Mutating a minibinder against a tunicamycin resistance protein

The target was the ATP-binding tunicamycin resistance protein from Bacillales.

Target sequence: MIIWINGTFGAGKTTTAYELQRRLSHSFVYDPERFGYVLMKNIPKEIAIEDFQNYPLWREANYACLKKVAMEYEGIIIVPMTLTNELFFQEIIGNLRTDGIIVHHLTLTASKSTIQKRLNKRFEGKNSWAYQQIEGRLNSLSKDVFREHLETDSMSVEEVVENIAKLFDVELLPDHRTKFRKRIDRLTVQLKEIGLVKQIKN

Starting binder sequence: SKTFEDFSPDEQAMLQDHVGAVFATLYLQYLAARREAREAAGGLSPETSRRLFRRYLRRSALATRMIYASIFEAD

Here is the predicted structure of the unmutated complex.
């Protein structure tokens, strides 16, 4: 099965995905952005589209790759990725469901002020692209097609993971990490998200 | 705010390993950027050399601020 974690930048998608993975006996975090990086390296800047989701090839490659992994991999596939376009949602998630693949989708939601606080902690300025996109993406993601919606303003990451597991009837293993180890692991994920560190294995 | 000595020996070791890995990675990325620029242009101009080093310093400063905020200011 696939668990797709949607949400705006700053909603906690990537942190939630890795924290969920640590609580599952057999799982894999799939990163759709890797195909985007391939496109960015192989397309001259003067003809590049800024948002790689607008490339049909990006959507087609992720659909094909997720289909292969879902058909052959016996564990849970966790996909932290923002999808705000209904057509793109149908081209990937819709087509996977039509193929008979179980895709559990949720959107992490939070108030504008909560998202702003989270972006400020990453030193994203008010003029950053991510900061400027908050209201538009929250509004787009409120549509029924992007259900289930999980309001996270008052939740710890642990509570978000527990709620995801309850929502999709998934058994969680205990987390034996100390509070300090969790903080280090989450910092590593945050540093990776802003491009300061290449992927670090769990 | 905490100081390094406020952490247990095990926490100190984990922090030292993490900080070491982060800055080693940043430095290796800087060396790789220098190598790529030198190969692409048949040499490294003083302007490019200064730009790459300033980028390295800015990324290092950001990593330092994130580590500090997450570990020493997290109350």

All structures and effects on binding were computed predictions, not measurements.

The first candidate carried p.Ile71Ala, shortening a residue of the binder's second helix that lay against target Phe180 and Leu187. Following this mutation, the binder was predicted to bind more weakly than the baseline, here the starting design. Alanine only grazed target Arg183, probably leaving the hydrophobic surface uncovered.

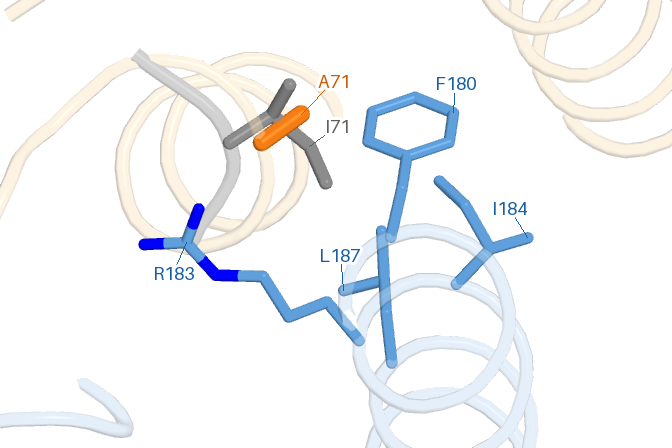
Binder p.Ile71Ala beside target Phe180, Arg183 and Leu187, with the old side chain gray, the new one orange and target residues blue. The close-ups each come from a single predicted structure, whose polar contacts are dashed; the discussion ignores those that don't recur across predictions.

The next candidate combined p.Glu11Asp, p.Leu26Tyr and p.Gln29Val in the first helix. Glu11 had contacted target Phe180, Leu26 had met target Leu196, and Gln29 had brushed target residues 196–198. In the model, this combination hurt binding. Asp11 kept its contact, Tyr26 hydrogen-bonded to the target's Leu191 backbone, and Val29 found no steady partner. The binder shifted, perhaps to accommodate the ring, and other positions lost contacts with target Phe180, Thr188 and Val197.

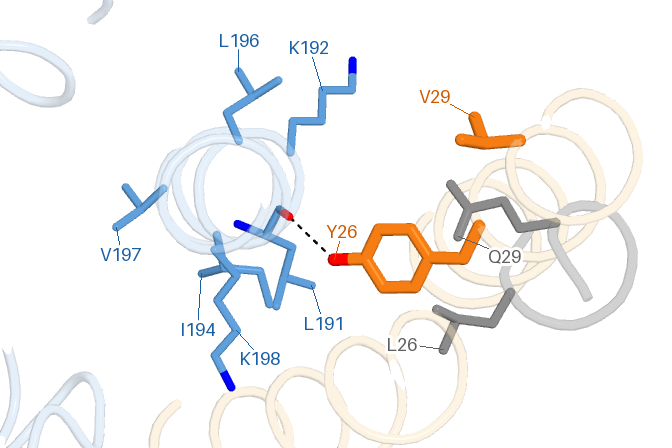
Binder p.Leu26Tyr and p.Gln29Val beside target Leu191, Leu196, Val197 and Lys198.

Another candidate paired p.Glu11Asp, facing target Phe180, with p.Ala63Gly, where the second helix skimmed target Leu191 and Leu196. Next to the baseline, its predicted binding was far worse. The binder could not be placed reliably, so contacts offered no explanation, although glycine may have destabilized the helix.

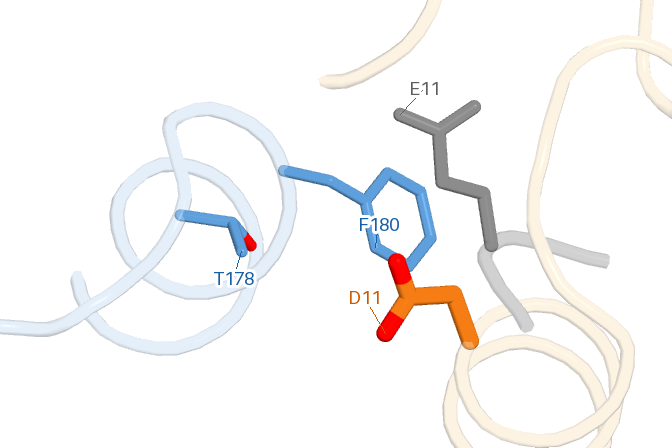
Binder p.Glu11Asp beside target Thr178 and Phe180.

The mutations p.Phe7Tyr and p.Leu62Met changed a loop residue resting on target Phe180 and a second-helix residue against target Phe123, Ile194 and Leu196. Together they seemed to diminish predicted affinity. Tyr7 kept its contact, but Met62 made only glancing ones, and binder Ile71 left target Leu187, suggesting looser packing.

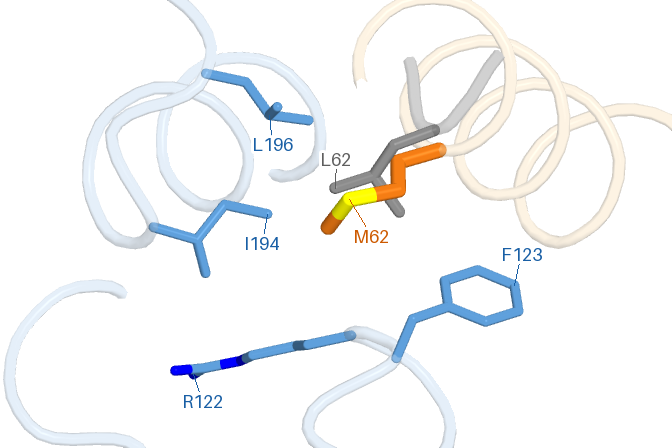
Binder p.Leu62Met beside target Phe123, Ile194 and Leu196.

Next, p.Glu11Asp, opposite target Phe180, accompanied p.Arg65Leu, whose second-helix arginine had leaned on target Phe123. With both in place, the modelled binder held the target more loosely. Both positions kept their partners, and the loss of binder Ile71's contact with target Leu187 may have contributed.

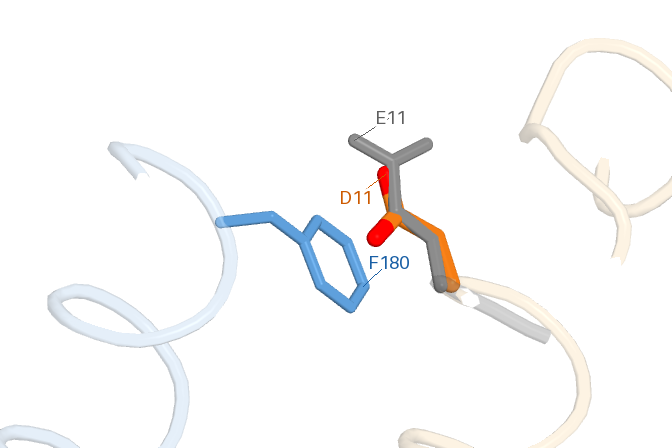
Binder p.Glu11Asp beside target Phe180.

The mutation p.Arg65Ile changed that neighbour of target Phe123 alone. This candidate's computed binding was weaker than the baseline's. Ile65 still reached the ring, while binder Leu26 lost target Leu196. A side chain branched near the backbone may have suited this helical position poorly.

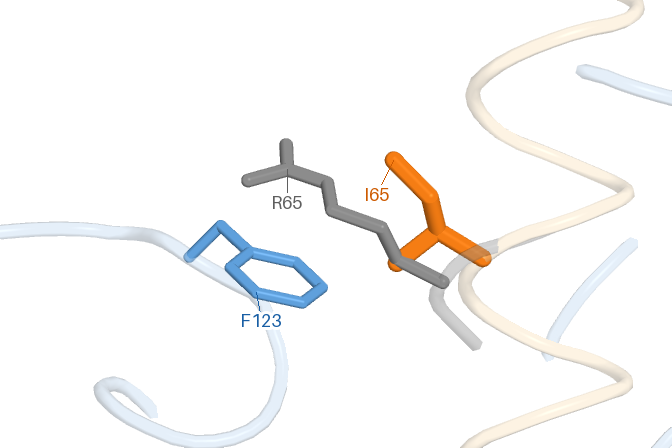
Binder p.Arg65Ile beside target Phe123.

One candidate joined p.Val22Ile, p.Leu62Phe and p.Ile71Arg. First-helix Val22 had touched target Leu191; Leu62, target Phe123, Ile194 and Leu196; and Ile71, target Phe180 and Leu187. Following these mutations, predicted binding was far weaker. No dependable bound arrangement emerged, leaving crowding or a buried charge as guesses.

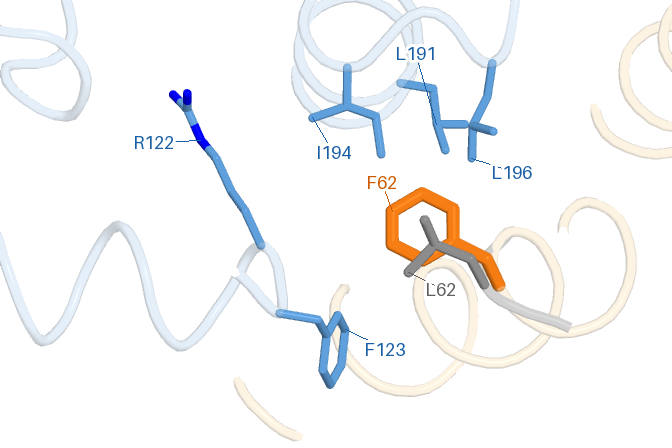
Binder p.Leu62Phe, laid onto the earlier design's pose, beside target Phe123, Ile194 and Leu196.

Then came p.Asp17Glu, p.His18Phe and p.Leu62Arg. In the first helix, Asp17 had no stable partner, while His18 touched target Ile184 and hydrogen-bonded to target Thr188. Leu62 lay against target Phe123, Ile194 and Leu196. When modelled, the combination helped binding, and it became the baseline.

Glu17 remained unengaged, and Phe18 spread across target Ile184, Leu187, Thr188 and Leu191. Arg62 retained target Phe123 and Ile194, adding a hydrogen bond to the target's Arg122 backbone and a salt bridge to its Glu124. Both broader hydrophobic coverage and charge pairing were plausible causes, but their contributions could not be separated.

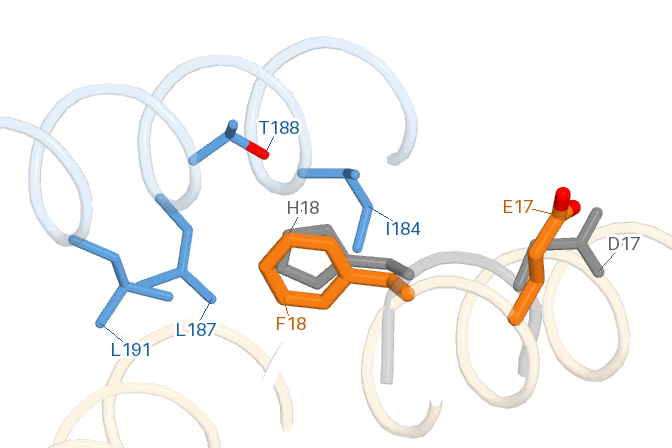
Binder p.His18Phe and p.Asp17Glu with target Ile184, Leu187, Thr188 and Leu191.

The mutations p.Ala69Gly, p.Ser70Asn and p.Ile71Ala altered consecutive second-helix residues. Ala69 had touched target Phe123, Ser70 target Leu187, and Ile71 target Phe180 and Leu187. Against the new baseline, this candidate was predicted to bind worse. Asn70 kept its partner, but Gly69 and Ala71 scarcely reached the target. Lost packing probably outweighed gains elsewhere, including a salt bridge from binder Glu73 to target Lys121.

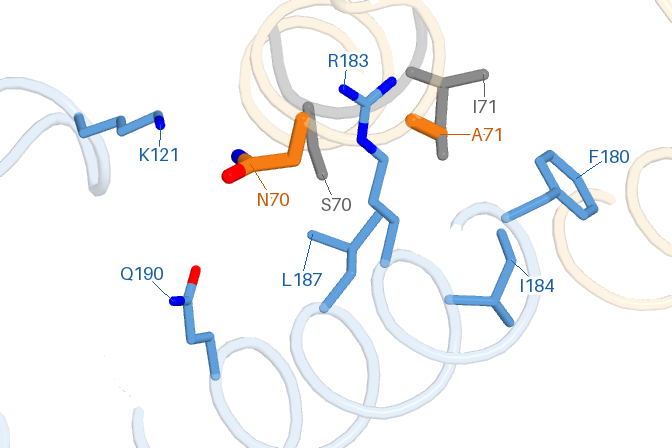
Binder p.Ile71Ala and p.Ser70Asn beside target Phe180, Leu187 and Gln190.

With p.Arg65Met, the arginine against target Phe123 became methionine. The mutation appeared to enhance predicted affinity and was carried forward. Met65 kept the contact, binder Gln29 gained hydrogen bonds to the target backbone at Leu196 and Lys198, and binder Leu26 traded target Leu196 for Val197. A flexible, unbranched, uncharged chain may have fitted the ring better than arginine or the branched replacements, though those were tried on an earlier baseline.

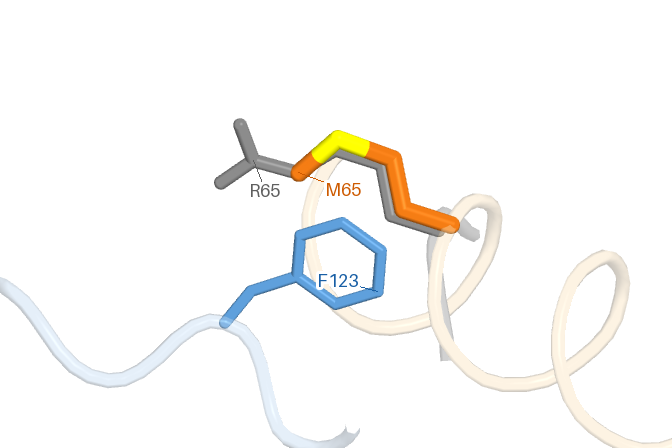
Binder p.Arg65Met beside target Phe123.

The following candidate combined p.Phe18Met, p.Arg59Phe and p.Met66Val. Phe18 had covered target Ile184, Leu187 and Thr188. In the second helix, Arg59 had hydrogen-bonded to the target backbone at Gly195 and Leu196, and Met66 had nestled among target Arg122, Phe123, Leu187, Leu191 and Ile194. Once these mutations were made, modelled binding was far looser. Met18 and Val66 both lacked target Leu187, and Val66 also lost target Ile194. Phe59 touched target Ile194, Gly195 and Lys198 but could not supply arginine's hydrogen bonds. These losses probably added up.

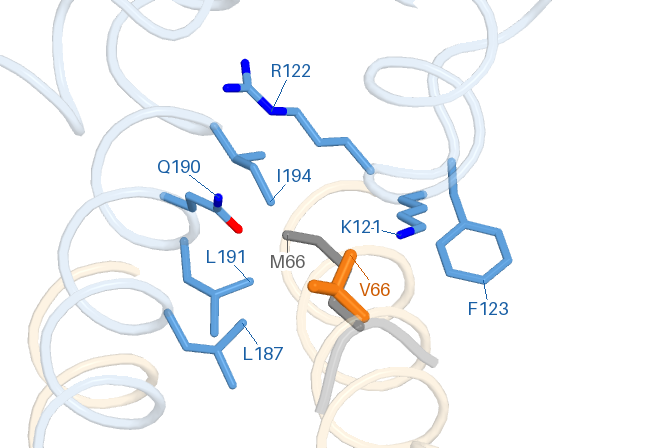
Binder p.Met66Val beside target Phe123, Leu187, Leu191 and Ile194.

The pair p.Thr25Ser and p.Ser70His changed both helices. Thr25 had touched target Val197 and hydrogen-bonded to the target's Gln199 backbone, while Ser70 touched target Leu187. This candidate's predicted binding was stronger than that of the baseline, which it replaced. Ser25 bonded to the target's Lys198 backbone instead. His70 kept target Leu187, reached target Lys121 and hydrogen-bonded to target Gln190. Its polar ring plausibly suited this mixed surface, although neither mutation was tested alone.

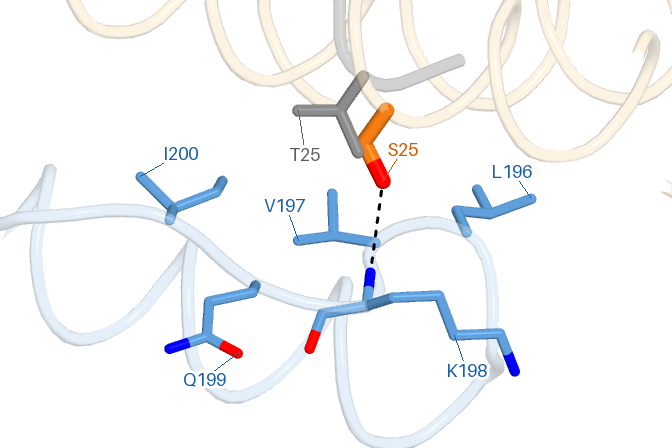
Binder p.Thr25Ser beside target Val197, Lys198 and Gln199.

The mutations p.Arg62Leu and p.His70Ser restored two starting residues. Arg62 had made polar contacts with target Arg122 and Glu124, and His70 with target Gln190. Following the reversions, the binder was expected to bind more weakly. Leu62 touched target Phe123 and Leu196, and Ser70 target Leu187, but the polar links vanished, suggesting that at least some had mattered.

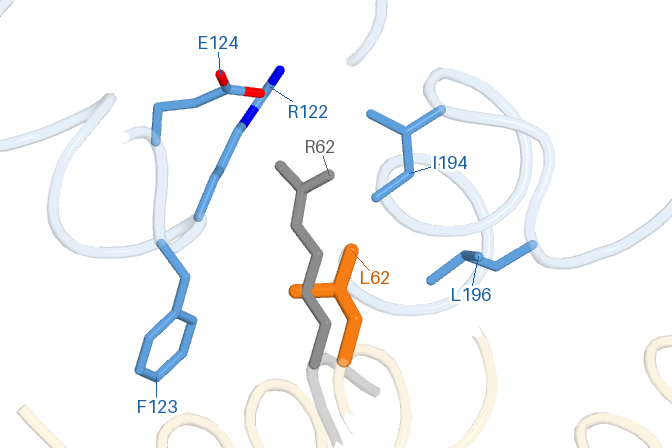
Binder p.Arg62Leu beside target Arg122, Phe123 and Glu124.

Next, p.Leu26Gln changed a neighbour of target Leu196, and p.Arg62Glu reversed the charge facing target Glu124. Evaluated together, they greatly hurt predicted binding. Gln26 kept its partner and added a backbone hydrogen bond, but Glu62 retained only target Leu196. Replacing a salt bridge with repulsion between acids was a likely cause.

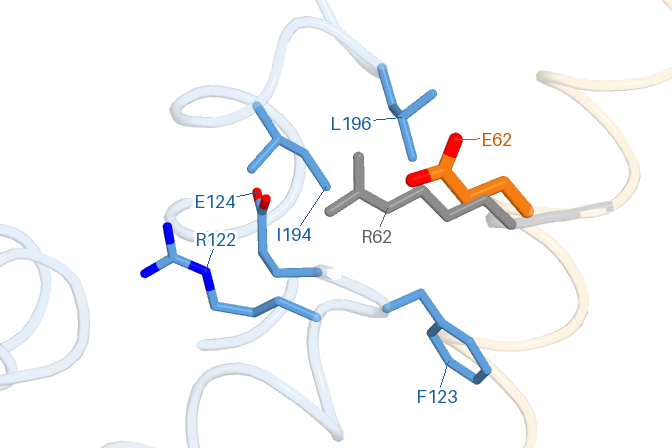
Binder p.Arg62Glu beside target Phe123, Glu124 and Leu196.

The mutation p.Met66Tyr enlarged the residue surrounded by target Arg122, Phe123, Leu187, Leu191 and Ile194. Compared with the baseline, this candidate bound far worse in the model. Tyr66 kept those neighbours and hydrogen-bonded to the target's Arg122 backbone. However, binder Arg62 lost its own bond there, along with target Phe123 and Glu124. The bulky ring apparently displaced a valuable neighbour.

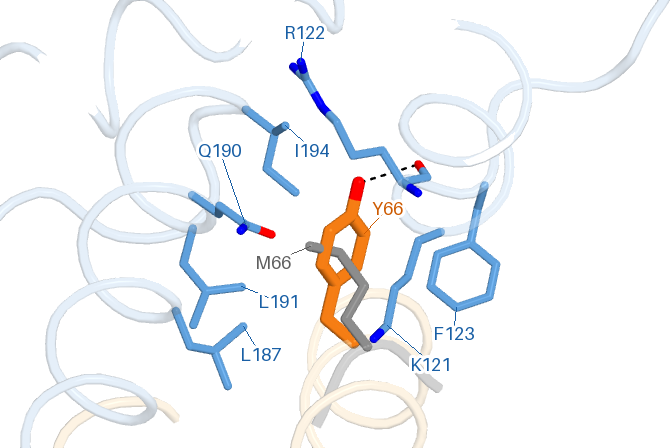
Binder p.Met66Tyr beside target Arg122, Phe123, Leu187 and Leu191.

The mutation p.Gln29Asp replaced a glutamine that hydrogen-bonded to the target's Leu196 backbone and touched its Lys198. It seemed to leave predicted affinity about the same and was not kept. Asp29 formed a salt bridge with target Lys198 but gave up the backbone bond, perhaps an even exchange.

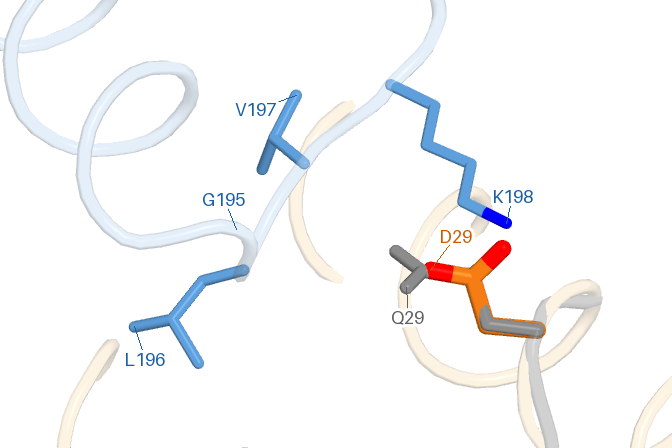
Binder p.Gln29Asp beside target Leu196 and Lys198.

The best design therefore carried p.Asp17Glu, p.His18Phe, p.Thr25Ser, p.Leu62Arg, p.Arg65Met and p.Ser70His. It was predicted to bind far better than the start, with a confidently modelled interface.

Final binder sequence: SKTFEDFSPDEQAMLQEFVGAVFASLYLQYLAARREAREAAGGLSPETSRRLFRRYLRRSARATMMIYAHIFEAD

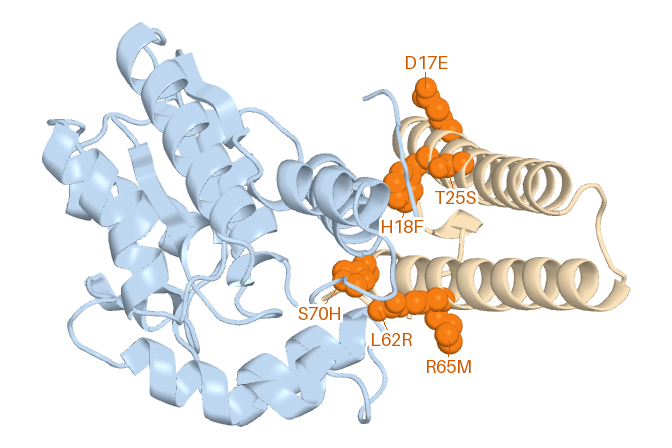
The whole final complex, with the target pale blue, the binder pale orange and side chains that differ from the start as orange spheres.

Overall, the predictions favored hydrophobic coverage of the target's helical face at Phe180, Ile184, Leu187 and Leu191, supplied by binder Phe7, Met14, Phe18, Val22 and Ile71. Beside target Phe123, they favored flexible methionines at binder positions 65 and 66. Around that core they favored polar links: binder Arg62 to target Arg122 and Glu124, binder His70 to target Gln190, and binder Ser25, Gln29 and Arg59 to the backbone of the target loop spanning 195–198. Several of these preferences rested on grouped mutations or contacts alone.

Single mutations argued for avoiding alanine at binder position 71, isoleucine at 65 and tyrosine at 66. Less directly, the predictions disfavored an acid at 62 and glycine in the second helix. A new hydrogen bond or salt bridge was no assurance of better predicted binding when existing contacts were lost along the way.